# Substitutions in a minibinder against the copper chaperone PCu(A)C

The target was the copper chaperone PCu(A)C from Actibacterium mucosum, possibly a single domain of it.

Target sequence: MALAGFWALPLWAHDGHAVGTVEVEVMRAQAAGSQVDLILLLSNQGGTPVTLLALSTPGTATQVFGLPVSIPPSGVEVVTAELRFDGAVPGIFAVLLNFGADGVGPVTITPDKARQEIDNE

Starting binder sequence: SSEEFKAFLEEFFKAVDEEDEEAKEIKEAIGSDLEAYVKDPQLIEKFKKLVAKNMMMPEEMADSFIDKLMESYLQ

Backbone model:
Amino acid sequence: MALAGFWALPLWAHDGHAVGTVEVEVMRAQAAGSQVDLILLLSNQGGTPVTLLALSTPGTATQVFGLPVSIPPSGVEVVTAELRFDGAVPGIFAVLLNFGADGVGPVTITPDKARQEIDNE
Amino acid sequence: SSEEFKAFLEEFFKAVDEEDEEAKEIKEAIGSDLEAYVKDPQLIEKFKKLVAKNMMMPEEMADSFIDKLMESYLQ
Repeated sequence: MALAGFWALPLWAHDGHAVGTVEVEVMRAQAAGSQVDLILLLSNQGGTPVTLLALSTPGTATQVFGLPVSIPPSGVEVVTAELRFDGAVPGIFAVLLNFGADGVGPVTITPDKARQEIDNE
Repeated sequence: SSEEFKAFLEEFFKAVDEEDEEAKEIKEAIGSDLEAYVKDPQLIEKFKKLVAKNMMMPEEMADSFIDKLMESYLQ
């Protein structure tokens, strides 16, 4: 079943990223008010362990659960975070994953919004 | 792969504040001729700075991020 042209596949791009040897999948990005709830799946594709030390977006109050987390070679870990913005959640932003000596890199987040925000009609 | 860059452009400019005048200028410039954009270093640099600002990432990261996306388009 080939690509559908112009075309549904680019929409999947919001799911896949890599930081160094770690592939990152955004399992959930849910906006409510000024907060985004994130669940990320981290897959270490490298031959050595990596450790996620921090996850943040500059200018937000970020709470990450279970850090630091070590991911063995070929290992997978799930990371949950809550980001609080000073105002409305942007339609697109980056979270920075800090693996220390293994690097820091961005993951693009396009949060799900508006499903529960119908009350001001 | 060219779809990935175009999809990012669409999502990014959909999310950017419509009252941001710099964003409007860059959106119009890119939208009128994407092929001319990818050959214009000054416009590329302006776009990278806009991305860094609006996605709240360091300019150095935005530089690498956009270069990677454009690589797939330029093939």

All structures and effects on binding described here were predicted by computer, not measured in the laboratory.

## Round 1: Glu3Pro/Phe12Arg

Both substitutions fell in the binder's first helix, where Glu3 had no lasting contact with the target and Phe12 grazed target Ile92. The pair was predicted to be severely damaging. The variant could not be placed on the target with confidence. Arginine may have suited the nonpolar Ile92 poorly, or proline may have disturbed the start of the helix.

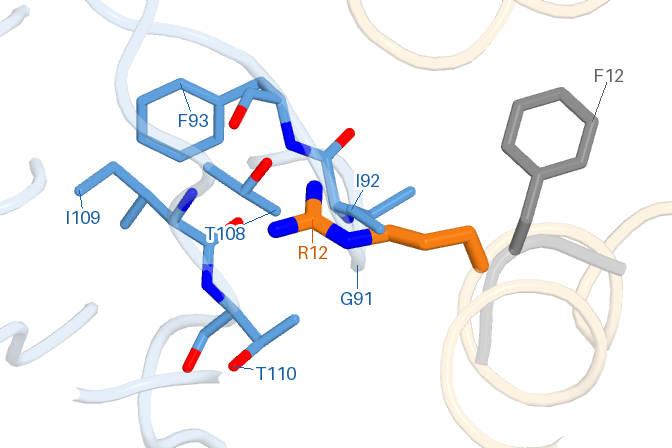
Phe12Arg overlaid on the earlier pose near target Ile92, Phe93 and Thr108, with the old side chain gray, the new one orange and target residues blue. Each close-up shows one of several predicted models, with close polar atoms joined by dashes; the text counts only contacts that most of the models share.

## Round 2: Ala7Phe/Met55Tyr

Binder Ala7, in helix 1, lay off the interface. Met55, in helix 4, nestled against target Ile92, Phe93, Ala94 and Thr108 and formed a backbone-to-backbone hydrogen bond with Ala94. This variant was predicted to bind far more weakly, and no reliable pose emerged. A rigid tyrosine ring might not fit where flexible methionine did, although Phe7 could also have contributed.

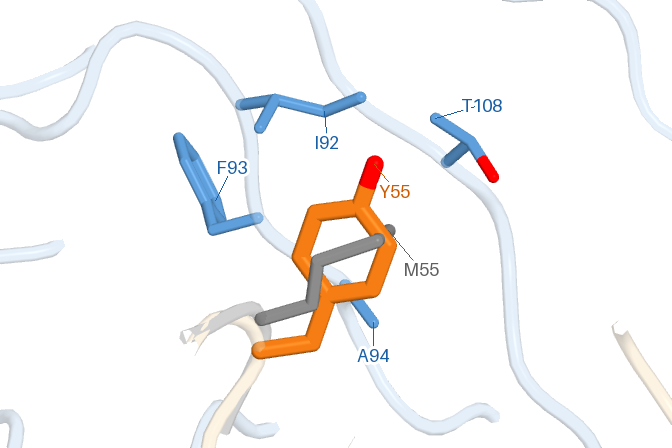
Met55Tyr overlaid on the earlier pose beside target Ile92, Phe93, Ala94 and Thr108.

## Round 3: Ala7Asn/Glu21Pro

Neither Ala7 in the binder's helix 1 nor Glu21 in helix 2 made steady contact with the target. Changing them was predicted to be advantageous, and Ala7Asn/Glu21Pro became the current lead. The new residues also stayed off the target, so contacts did not explain the gain. Proline can favor the start of a helix, which makes an effect on the binder's own fold one possibility.

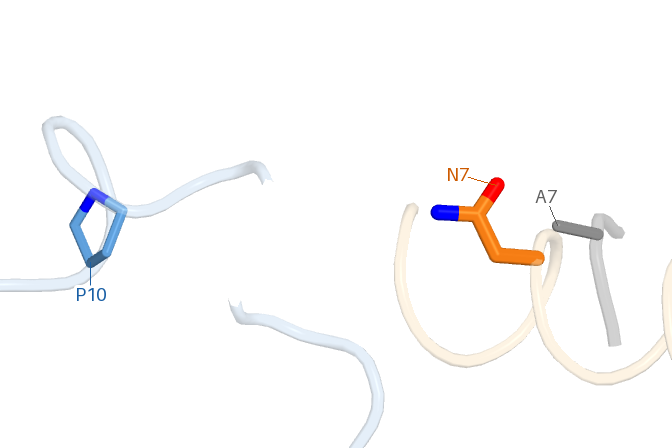
Ala7Asn, shown with target Pro10.

## Round 4: Glu11Phe/Leu69Lys

Binder Glu11, in helix 1, brushed target Ile92 and Thr110, while Leu69, in helix 5, did not engage the target. The result was a much poorer predicted binder than the current lead. Phe11 only skimmed target Asp15 and Ile92, losing Thr110, and Lys69 remained out of contact. The ring apparently found little to bury itself against, and lysine may have upset packing within the binder.

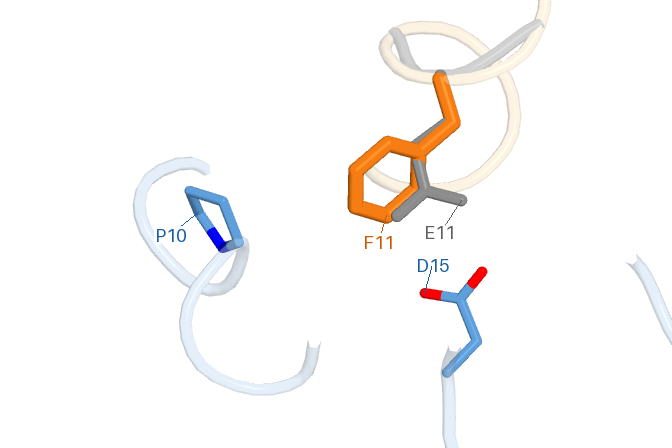
Glu11Phe near target Pro10 and Asp15, with the old binder overlaid on the new pose.

## Round 5: Met55Phe/Met61Tyr/Phe65Thr

Binder Met55 rested on the target's Ile92–Ala94 stretch and Thr108. In helix 5, Met61 lay across target Leu96, Val104, Gly105 and Pro106, and Phe65 also leaned on Pro106. Replacing them together was expected to hurt badly, leaving no credible binding arrangement. The new rings may have crowded the target's strands, while the small, polar threonine probably could not cover Pro106 as phenylalanine had.

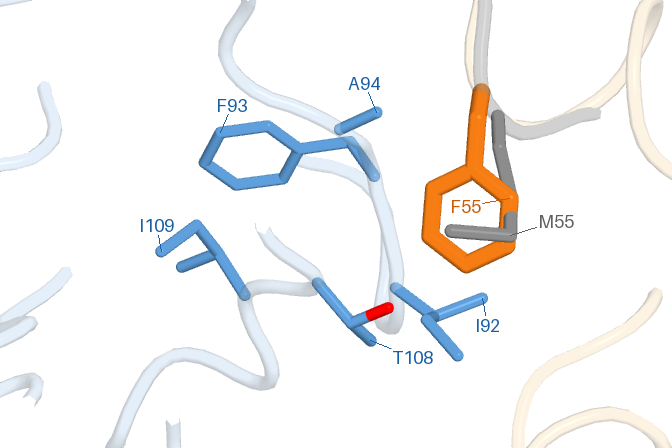
Met55Phe overlaid on the earlier pose among target Ile92, Phe93, Ala94, Thr108 and Ile109.

## Round 6: Met55Glu/Leu69Met

Here binder Met55, seated against target Ile92, Phe93, Ala94 and Thr108, became acidic, and the noncontacting Leu69 became methionine. Predicted binding was far weaker, and the binder's position became uncertain. Glutamate was the likelier cause, because burying a charge against a mostly nonpolar surface costs it favorable interactions with water.

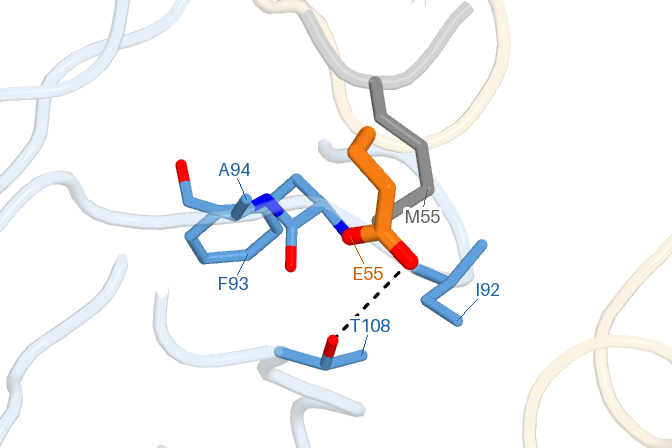
Met55Glu beside target Ile92, Phe93, Ala94 and Thr108.

## Round 7: Glu4Gln/Phe8Tyr

In the binder's first helix, Glu4 lightly touched target His17, and Phe8 just reached target Ile92 and Thr108. These conservative substitutions were predicted to be highly damaging. No dependable pose remained. Such faint contacts hardly accounted for so large a loss, though tyrosine's hydroxyl may have been unwelcome in a partly buried position.

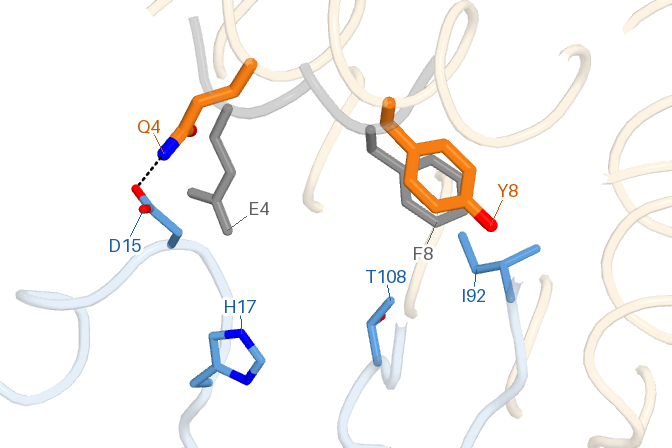
Glu4Gln/Phe8Tyr with target Asp15, His17, Ile92 and Thr108.

## Round 8: Glu4Lys/Phe12Met/Pro58Ala

Binder Glu4 grazed target His17, Phe12 sat against target Ile92 in the current lead, and Pro58, in the loop before helix 5, skimmed target Leu96. The variant was predicted to bind much more weakly and had no well-defined place on the target. Reversing a charge, removing a ring from Ile92 and loosening the loop were all plausible causes that this round could not separate.

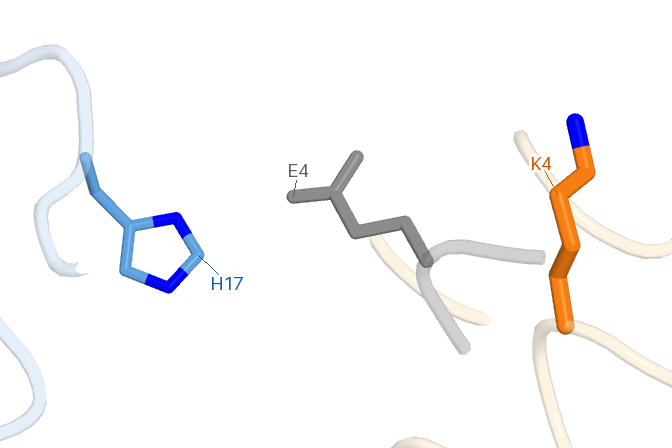
Glu4Lys overlaid on the earlier pose near target His17.

## Round 9: Phe8Tyr/Leu69Met

This round combined substitutions at binder Phe8, on the fringe of target Ile92 and Thr108, and Leu69, away from the interface. The pair was expected to hurt, and the current lead was kept. Tyr8 retained the same light contacts and Met69 made none, but binder Met57 lost its packing against target Ala94, suggesting a small shift in the interface. Since a pose survived here, neither substitution alone seemed to explain the larger losses in rounds 6 and 7.

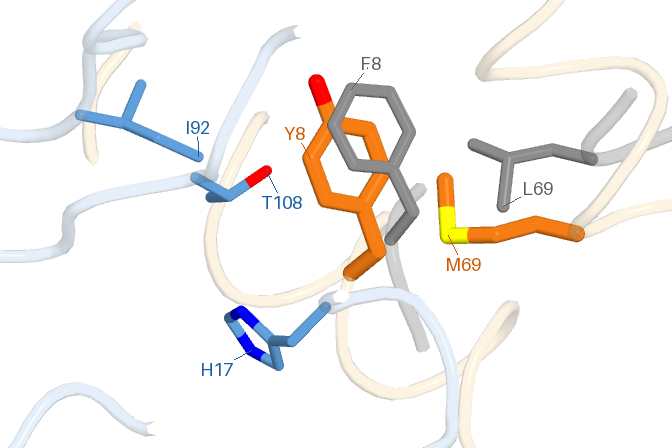
Phe8Tyr/Leu69Met, shown with target His17, Ile92 and Thr108.

## Round 10: Glu11Ile/Met55Tyr

Binder Glu11 bordered target Ile92 and Thr110, while Met55 lay against the strand carrying target Phe93 and Ala94. With isoleucine and tyrosine in their places, the design was a far poorer predicted binder. Its docking was unresolved, as in round 2. The recurrence with a different partner substitution cast suspicion on Tyr55, whose bulk might have obstructed the backbone hydrogen bond to Ala94.

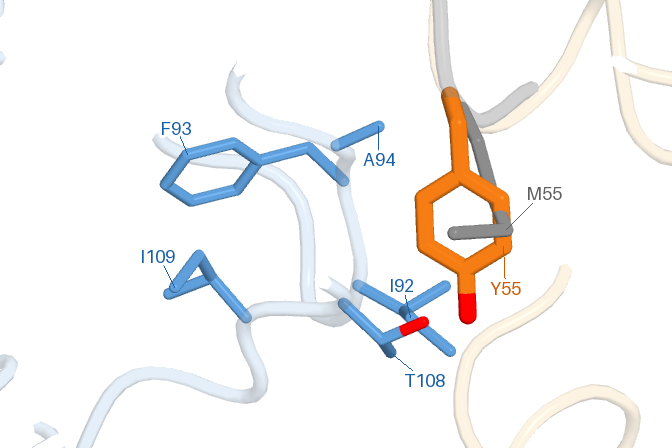
Met55Tyr overlaid on the earlier pose with target Ile92, Phe93, Ala94, Thr108 and Ile109.

## Round 11: Glu11Trp/Met55Tyr/Met56Gln

Alongside binder Glu11, near target Thr110, and Met55, on target Ala94 and its neighbors, this round changed the loop residue Met56, which rested on target Thr57, Phe85 and Phe93. The combination was predicted to be very damaging, with no trustworthy pose. Besides the suspect Tyr55, it introduced a bulky tryptophan and offered a polar amide to aromatic target residues that probably preferred a nonpolar partner.

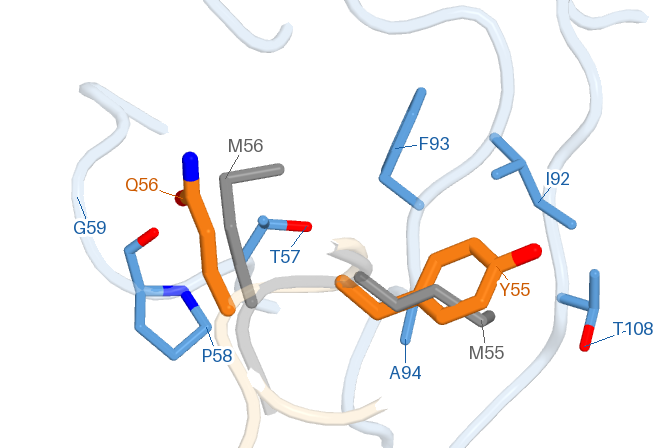
Met55Tyr/Met56Gln overlaid on the earlier pose near target Thr57, Ile92, Phe93 and Ala94.

## Round 12: Met55Glu/Pro58Val/Met61Leu

Binder Met55 covered the area around target Phe93, Pro58 brushed target Leu96, and Met61 spanned target Leu96 and Val104–Pro106. Together, the substitutions were expected to hurt greatly. The binder again lacked a convincing placement. A buried Glu55 would account for both this result and round 6, so little could be concluded about Val58 or Leu61.

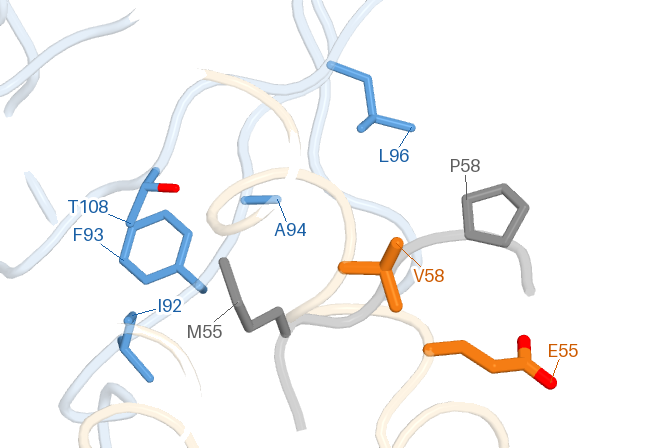
Met55Glu/Pro58Val overlaid on the earlier pose beside target Ile92, Phe93, Ala94, Leu96 and Thr108.

## Round 13: Glu11Lys/Met57Ala/Leu69Asn

Binder Glu11 lightly met target Ile92 and Thr110, the loop residue Met57 bridged target Ala94 and Pro106, and Leu69 had no target partner. Much weaker binding was predicted for this variant, whose orientation could not be established. Alanine probably left a gap between the target's strands, and Asn69 may have weakened the binder's fold. The effect of Lys11 could not be distinguished from these.

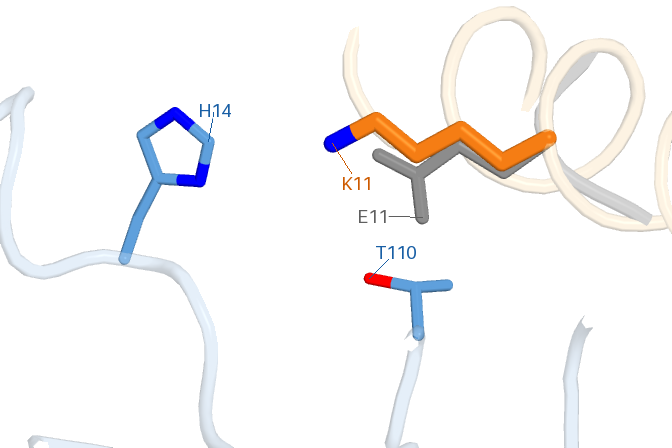
Glu11Lys overlaid on the earlier pose near target His14 and Thr110.

## Round 14: Phe8Tyr/Phe12Tyr/Met55Arg

Binder Phe8, Phe12 and Met55 all converged on target Ile92, with Met55 also reaching Phe93, Ala94 and Thr108. Making them more polar was predicted to be strongly damaging. No reliable complex resulted. Hydroxyls and a positive charge were probably ill suited to this largely hydrophobic patch.

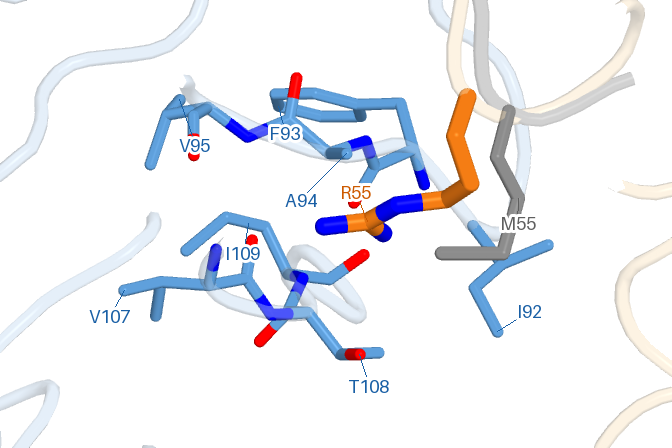
Met55Arg overlaid on the earlier pose among target Ile92, Phe93, Ala94, Val95, Val107 and Thr108.

## Round 15: Glu11Arg/Met56Leu/Met61Ile

Binder Glu11 grazed target Ile92 and Thr110, Met56 lay on target Thr57, Phe85 and Phe93, and Met61 covered target Leu96 and Val104–Pro106. This variant was predicted to bind more tightly and became the current lead, carrying all three substitutions forward.

Arg11 formed a hydrogen bond to target Thr110. Leu56 kept Thr57 and Phe85 but not Phe93, and Ile61 kept only Leu96 and Pro106. Arginine's reach may have supplied a useful polar link, while the branched residues preserved nonpolar packing with less flexibility to lose on binding. No substitution could be credited individually.

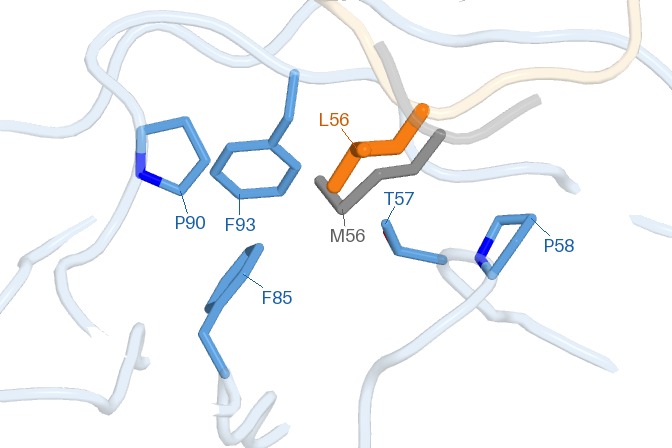
Met56Leu with target Thr57, Pro58, Phe85, Pro90 and Phe93.

## Round 16: Val38Ala/Met70Ile

Binder Val38, in helix 3, and Met70, in helix 5, had no persistent target contacts. The pair was expected to help, and both substitutions joined the current lead. Ala38 and Ile70 likewise stayed clear of the target, so any benefit was presumably indirect, perhaps through alanine's preference for helices or altered packing inside the binder.

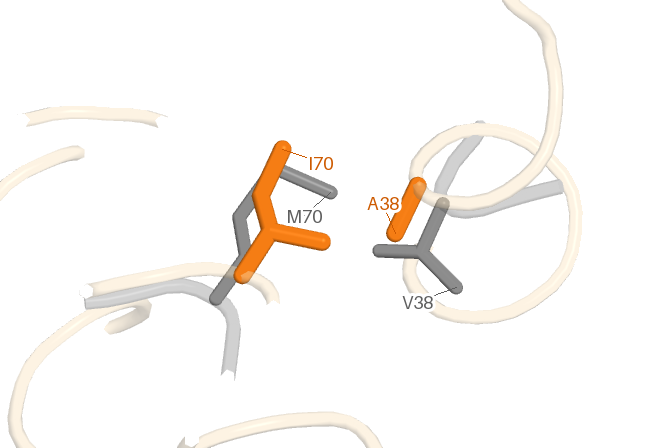
Val38Ala/Met70Ile, with no target residue near enough to draw.

## Round 17: Ile26Val/Glu28Lys

Ile26 and Glu28 sat in the binder's second helix, apart from the target. Their replacement was predicted to be tolerated, with essentially no change, and the current lead was retained. Neither Val26 nor Lys28 reached the target, consistent with this helix having little direct role in binding.

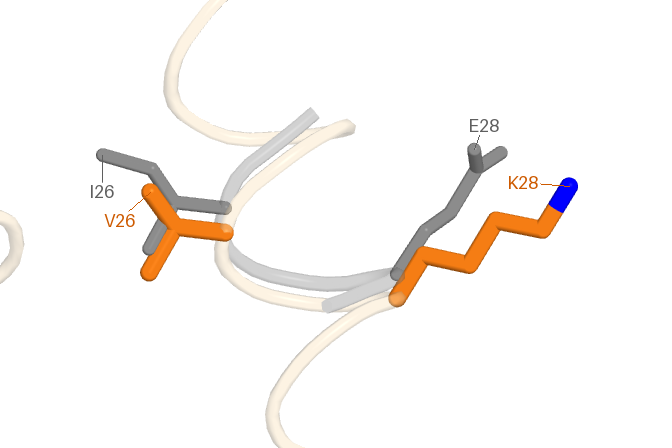
Ile26Val/Glu28Lys, with no target residue within drawing range.

## The final design and what the target wants

The best design came from round 16 and carried Ala7Asn/Glu11Arg/Glu21Pro/Val38Ala/Met56Leu/Met61Ile/Met70Ile. It was a far better predicted binder than the starting design, with a confidently modelled interface.

Final binder sequence: SSEEFKNFLERFFKAVDEEDPEAKEIKEAIGSDLEAYAKDPQLIEKFKKLVAKNMLMPEEIADSFIDKLIESYLQ

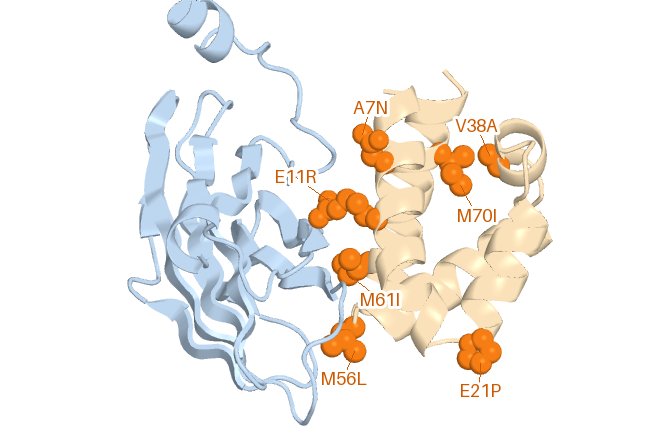
The final complex, with the target pale blue, the binder pale orange and side chains that differ from the start as orange spheres.

The predictions favored a mostly nonpolar binder face laid across the target's strands. At its center, binder Met55 packed against target Ile92, Phe93, Ala94 and Thr108, with a backbone hydrogen bond to Ala94. Every variant with an aromatic or charged residue at this position lost its pose, although each also carried other substitutions.

Around that center, the favored side chains were hydrophobic: binder Leu56 on target Thr57 and Phe85, Met57 on target Ala94 and Pro106, Pro58 on target Pro58 and Leu96, and Ile61 and Phe65 on target Pro106. From helix 1, Phe12 and the small Ala15 covered target Ile92, with Ala15 also meeting Gly91. At the polar edge, the favored design used Arg11 to lie along target Thr108 and Thr110 and hydrogen-bond to the latter.

The predictions argued for keeping Met55 and against adding polarity around target Ile92 or shrinking binder Met57 and Phe65, with the caution that these lessons came from combined substitutions. They also favored some changes away from the interface, for reasons that contacts alone did not reveal.